# Side-chain recognition at a Streptomyces decarboxylase-family protein

The target was a carboxymuconolactone decarboxylase family protein from an unclassified Streptomyces, possibly a single domain of it.

Target sequence: MTDRQRELIILRTAHRRGGSFVYDRHRAIAGSCGLDTRETAATAQALGEHPWADGELALLEASDALAAGEPLPQPLWDRLAGELPPEQLIELLILTGQCATMCATLGALHTPPDGGRTLSDGDSP

Starting minibinder: SDLERLTERTLALLNKAAAVVITEPDKEKALETLRDIYRELRADGVHSAAYIAEDYIVAVEQR

In silico complex, binder last:
């Protein structure tokens, strides 16, 4: 699984689970993983609002279903299983599930958003 | 199978990471354990799981 694919899955899962620490951290590093600003913002929007590549849309739809605790629709599973080796299917399942657990854990502990700077933190031009 | 064993080990390490974040009040002891978990996941080649461990480390570091 590529750095780009992992960031898409993490950003989408964190968005769907309300994991602001995780989302803000991965939003800040998304550029180093091959996402531009528009693509990064699009992970927090309805998936039809951006022209995702078919393989990436499949990963994002899987992240949505798994983050919601829903079974993957059979056509989506068949596509992923036909395109990904078993190791990457397991990586997808572990990553989404453990990201959701992390979001719940850090949220329950009231972990503040990642300490990355914003303009409101007194950053000057 | 080797894949099953790797999967079980990965989940055990990530469950330990979450448990440490929840239950260990000593920041430096928590970080030591989390960094050991990160190194084990890296040595196993499980990069996605190592990302999760790294996020836990960053969250504890800012305490």
């Amino acid at each position: 699984m590529t750095d780009r694919q992992r960031e898409l899955i993490i950003l989408r899962t964190a968005h769907r689970r309300g994991g602001s620490f995780v989302y803000d951290r991965h939003r800040a590093i998304a550029g180093s993983c091959g996402l531009d600003t528009r693509e990064t913002a699009a992970t927090a929007q309805a998936l039809g609002e951006h022209p995702w590549a078919d393989g990436e849309l499949a990963l994002l739809e899987a992240s949505d279903a798994l983050a919601a605790g829903e079974p993957l629709p059979q056509p989506l599973w068949d596509r992923l299983a036909g395109e990904l080796p078993p190791e990457q299917l397991i990586e997808l399942l572990i990553l989404t599930g453990q990201c959701a657990t992390m979001c719940a854990t850090l949220g329950a502990l009231h972990t503040p958003p990642d300490g990355g700077r914003t303009l409101s933190d007194g950053d000057s031009p | 199978s080797d894949l099953e064993r790797l999967t079980e080990r990965t989940l055990a390490l990530l469950n330990k990471a979450a448990a440490v974040v929840i239950t260990e009040p000593d920041k430096e002891k928590a970080l030591e354990t989390l960094r050991d978990i990160y190194r084990e996941l890296r040595a196993d080649g499980v990069h996605s799981a190592a990302y999760i461990a790294e996020d836990y480390i960053v969250a504890v570091e800012q305490r």

All structures and binding effects here were computed rather than measured, and may be mistaken.

## The two terminal helices

Relative to the starting design, V58E was predicted to disfavor complex formation. Val58, in the binder's third helix, had rested against target Phe21 and Arg25. Glutamate kept those contacts but brought a negative charge near target Asp114, and the salt bridge from binder Glu54 to Arg25 disappeared. Repulsion and the lost ion pair probably both mattered, and Val58 was retained.

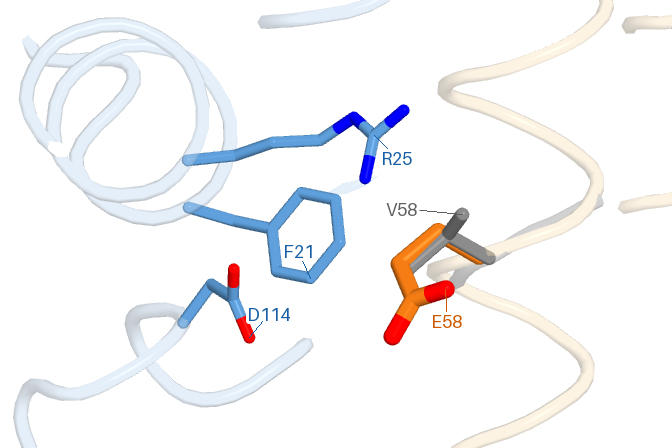
V58E beside target Phe21, Arg25 and Asp114, with the old side chain gray, the new one orange and target residues blue. Only one of the repeated predictions is pictured each time, with dashes for its possible hydrogen bonds; the text counts only contacts that most of the models share.

Carrying L14Q+Q62N, the binder was expected to attach less firmly than the running best. Gln14, in helix 1, lay against target Gln98 as leucine had. At the end of helix 3, the shorter Asn62 gave up glutamine's contact with target Phe21 and its hydrogen bond to the Pro112 backbone, bonding to target Asp114 instead. That exchange may have been a poor one, but neither mutation was tested alone, and both were dropped.

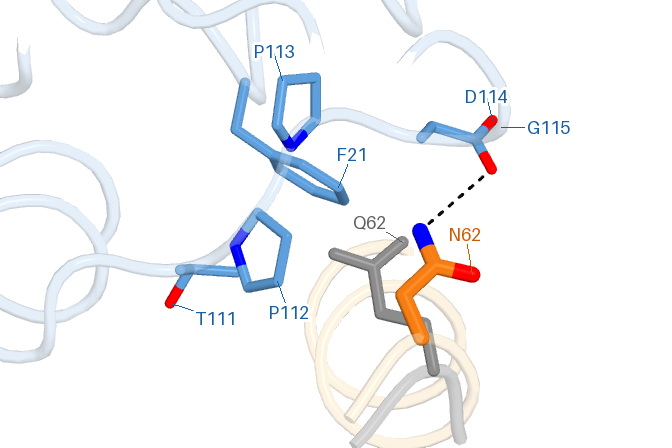
Q62N near target Phe21, Pro112 and Asp114.

With D55W, the binder was predicted to bind far less readily. Asp55, in helix 3, had formed a salt bridge with target Arg25, hydrogen-bonded to His26 and lain against Met102. The mutant could not be placed on the target with confidence, and was discarded. A large, neutral indole presumably could neither fit the space nor replace the charge.

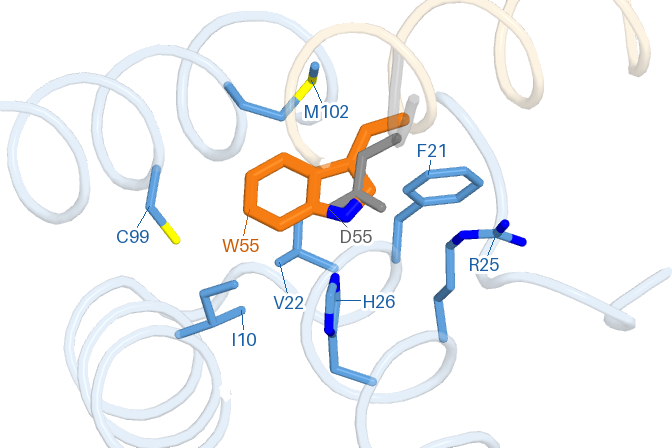
D55W among target Val22, Arg25, His26 and Met102.

Compared with the running best, L3Y+I52Q produced much looser predicted binding. Binder Leu3, early in helix 1, had touched target Glu87 and Ile90, while Ile52 in helix 3 had nestled among target Leu95, Gln98, Cys99 and Met102. No reliable complex emerged, and the pair was set aside. Burying an amide in that largely nonpolar pocket was a plausible cost, although the tyrosine could also have contributed.

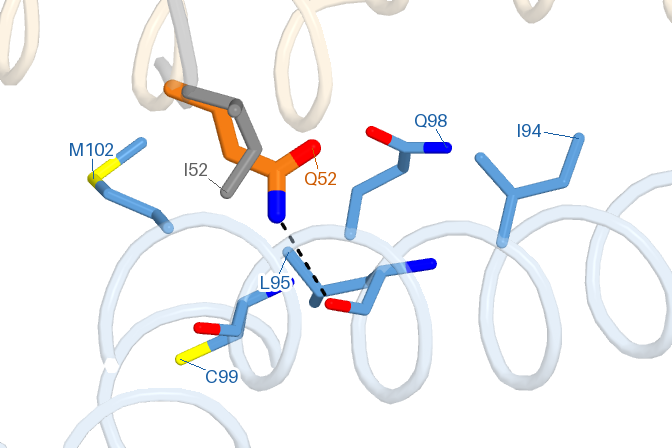
I52Q with target Leu95, Gln98, Cys99 and Met102.

## Helix 1 and the approach to helix 3

Against the running best, A18R seemed in the model to favor complex formation. Ala18, in helix 1, had only grazed target Thr105. Arginine reached further, laying its chain along target Thr101 and Thr105 and hydrogen-bonding to Gln98. A long side chain with a polar tip apparently suited this polar stretch, and the mutant became the running best.

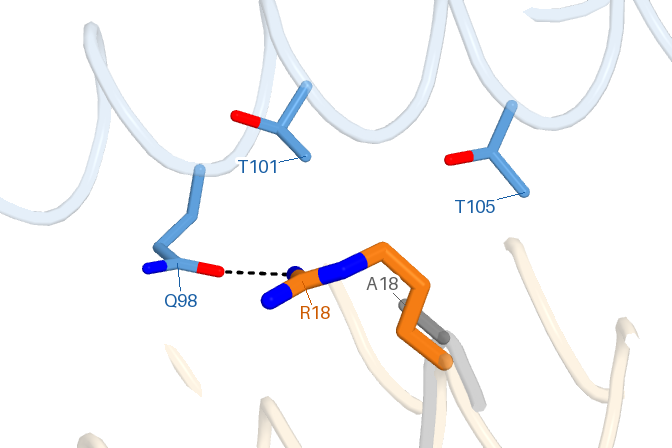
A18R beside target Gln98, Thr101 and Thr105.

Once it also carried V46A, the binder was expected to attach more firmly. Neither valine nor alanine, in the loop before helix 3, made a lasting contact with the target, but nearby binder Ser48 now touched target Arg6. The smaller residue may have let the start of the helix settle differently, an indirect effect at most. The mutation was carried forward.

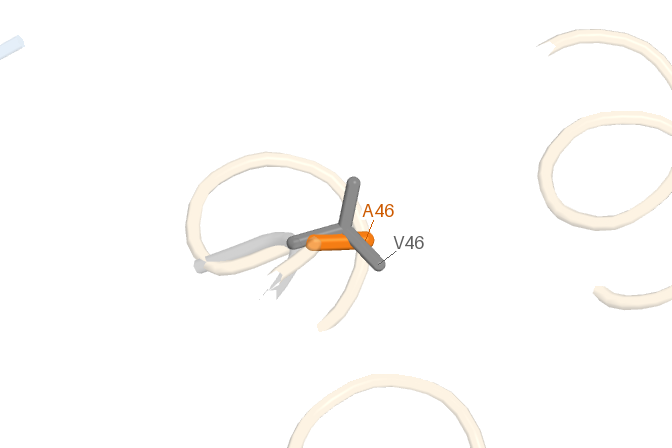
V46A, with no target residue close enough to be drawn.

Given A49S, the binder was predicted to bind about as before. Ala49, early in helix 3, had no persistent partner, and serine merely brushed target Ile94. Binder Tyr51 lost its contacts with target Ile10 and His26 at no evident net cost. The running best kept its alanine.

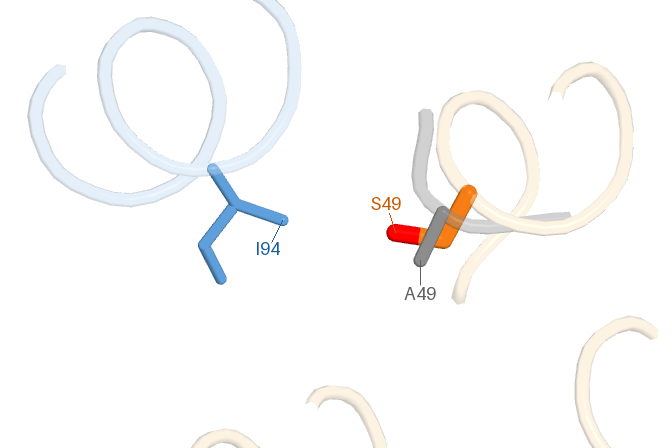
A49S next to target Ile94.

## The surface around target Met102 and Leu106

D55Y, compared with the running best, gave far looser predicted binding and was rejected. Tyrosine still hydrogen-bonded to target His26 and lay against Arg25 and Met102, but it could not form aspartate's salt bridge. Binder Glu54 also lost its ion pair with Arg25, and binder Gln62 its bond to the target backbone, while binder Thr7 gained a contact with target Ile90. Together with the tryptophan mutant, this suggested a need for a compact, acidic side chain.

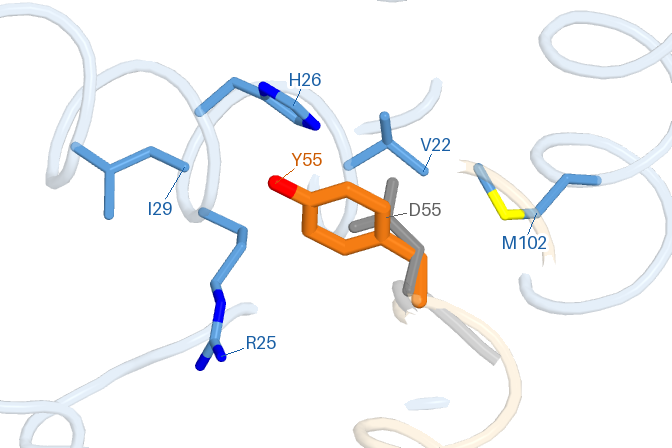
D55Y with target Arg25, His26 and Met102.

Relative to the running best, V21R was predicted to disfavor complex formation strongly. Val21, in helix 1, had been only lightly in touch with target Leu106 and Leu109, yet the mutant had no dependable bound arrangement. A bulky cation was probably ill suited to this hydrophobic corner, so valine stayed.

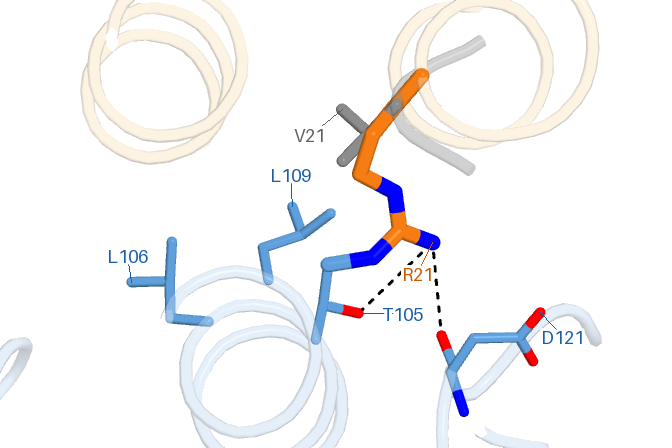
V21R near target Thr105, Leu106 and Leu109.

Carrying Y56I, the binder was expected to attach much less firmly. The ring of Tyr56, in helix 3, had spanned target Met102 and Leu106, whereas isoleucine reached only Met102. Binder Val21 gained a contact with target Leu109, but binder Arg18, Ile52 and Gln62 lost interactions with target Thr105, Cys99 and Pro112, respectively. Hydrophobicity without the ring's reach seemed insufficient, and the mutation was dropped.

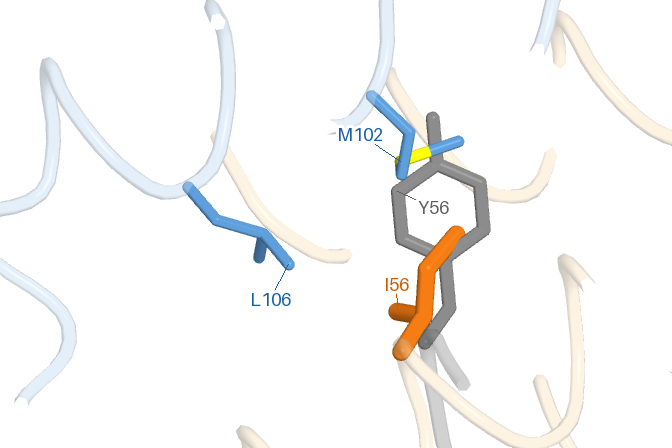
Y56I against target Met102 and Leu106.

With I52T, the binder was predicted to bind less readily. Threonine held on to target Met102 but no longer met Leu95, Gln98 or Cys99, and binder Tyr51 slipped away from target His26. The smaller, more polar residue probably left the pocket underfilled. This agreed with the suspicion about glutamine at the same position, and isoleucine remained.

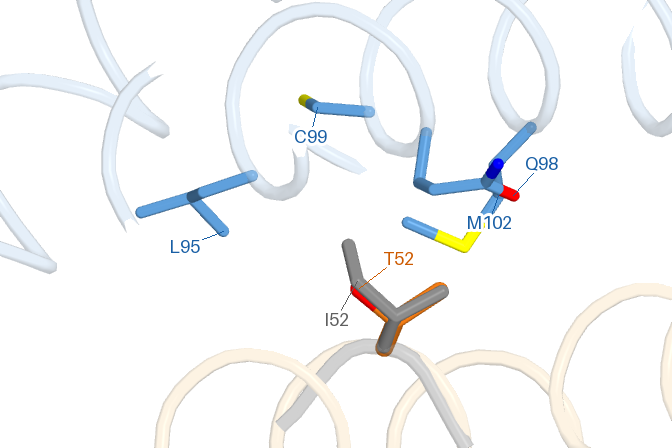
I52T among target Leu95, Gln98, Cys99 and Met102.

Set against the running best, Y56R produced far looser predicted binding. With the tyrosine that covered target Met102 and Leu106 gone, the model found no convincing complex. Arginine offered length but put a charge on a greasy surface. Both replacements thus pointed toward a broad, uncharged ring, and Tyr56 was kept.

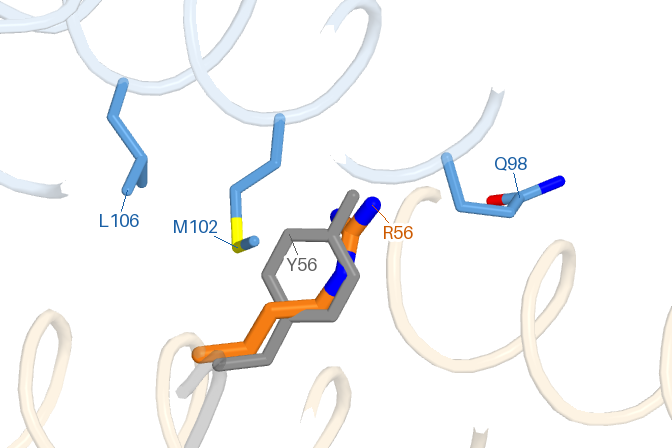
Y56R beside target Gln98, Met102 and Leu106.

## Along helix 1 and at the ends of helix 3

Relative to the running best, L14A seemed to leave predicted complex formation about unchanged. Alanine scarcely reached target Gln98, where leucine had rested. Binder Arg18 traded packing against target Thr105 for a hydrogen bond to it, while binder Ser48 lost touch with target Arg6 and binder Gln62 lost its backbone bond. Leucine's bulk appeared dispensable, but the mutation was not adopted.

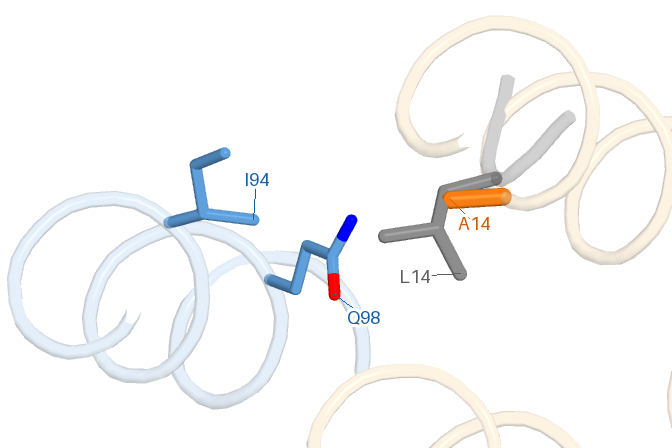
L14A near target Ile94 and Gln98.

Carrying Q62D, the binder was expected to attach with about equal firmness. Like asparagine earlier, aspartate lost the contacts with target Phe21 and the Pro112 backbone, but it formed a salt bridge with target Arg117. The new ion pair may have offset those losses. The running best retained glutamine.

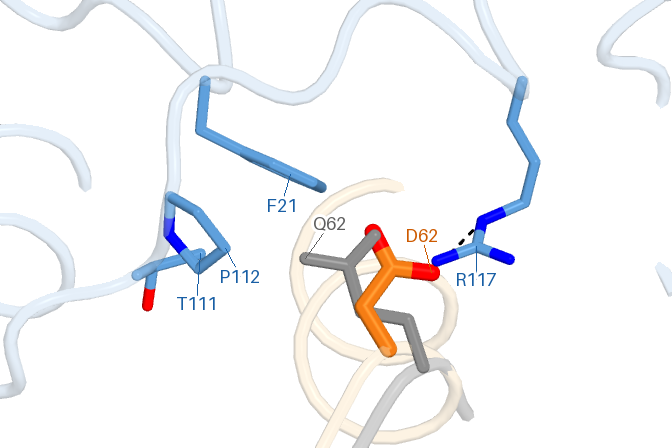
Q62D with target Phe21, Pro112 and Arg117.

With D2E, the binder was predicted to bind much as before. Neither acid, at the start of helix 1, engaged the target consistently, so the extra methylene presumably had little to act on. Asp2 stayed.

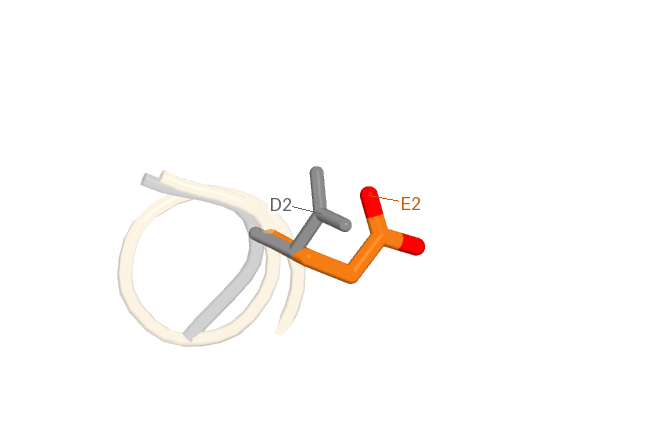
D2E, with no target residue near enough to be shown.

T10I+Y51V, compared with the running best, produced tighter predicted binding. In helix 1, Thr10 had made no stable contact in the running best, and isoleucine just reached target Ile94. In helix 3, Tyr51 had leaned on target Ile10 and His26, whereas valine sat against target Arg6 and Ile10. Branched nonpolar residues may have fitted these spots better, but their separate contributions were unknown. Both were carried forward.

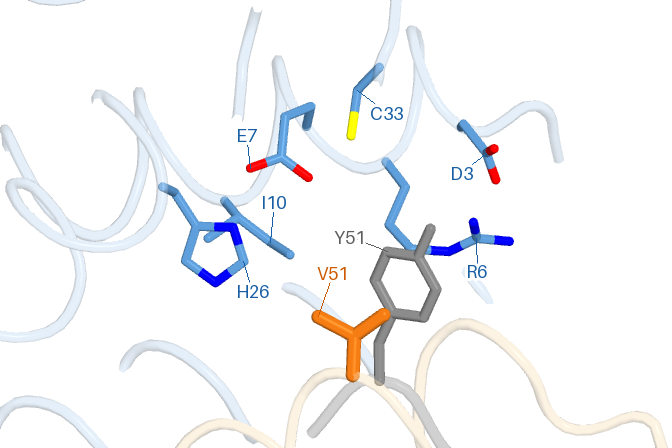
Y51V near target Arg6, Ile10 and His26.

## The whole interface

The best design combined T10I+A18R+V46A+Y51V. It had a confidently modelled interface and was predicted to bind far better than the starting design.

Final sequence: SDLERLTERILALLNKARAVVITEPDKEKALETLRDIYRELRADGAHSAAVIAEDYIVAVEQR

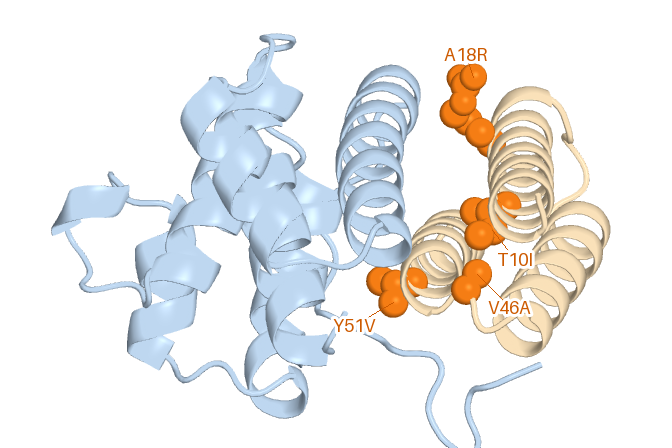
The final complex, with the target pale blue, the binder pale orange and side chains that differ from the start as orange spheres.

## What the target wants from a binder

The predictions favored an interface carried by three positions in the binder's third helix. Position 52 called for an isoleucine-sized hydrophobe between target Leu95, Cys99 and Met102. Position 55 called for a small acid facing target Arg25 and His26, and position 56 for an aromatic ring across target Met102 and Leu106. In the final model, binder Ser48 also bonded to target Arg6 and Glu91, and binder Glu54 and Glu61 paired with target Arg25 and Arg117.

Around that core, the predictions favored a long, hydrogen-bonding residue at binder position 18, alanine at 46, and isoleucine at 10 together with valine at 51. Positions 2, 14, 49 and 62 each tolerated the single mutation tried. The choices to avoid, on this computed evidence, were aromatic bulk at 55, a small polar residue at 52, a shorter or charged residue at 56, arginine at 21 beside the target's leucines, and an acid at 58 near target Asp114.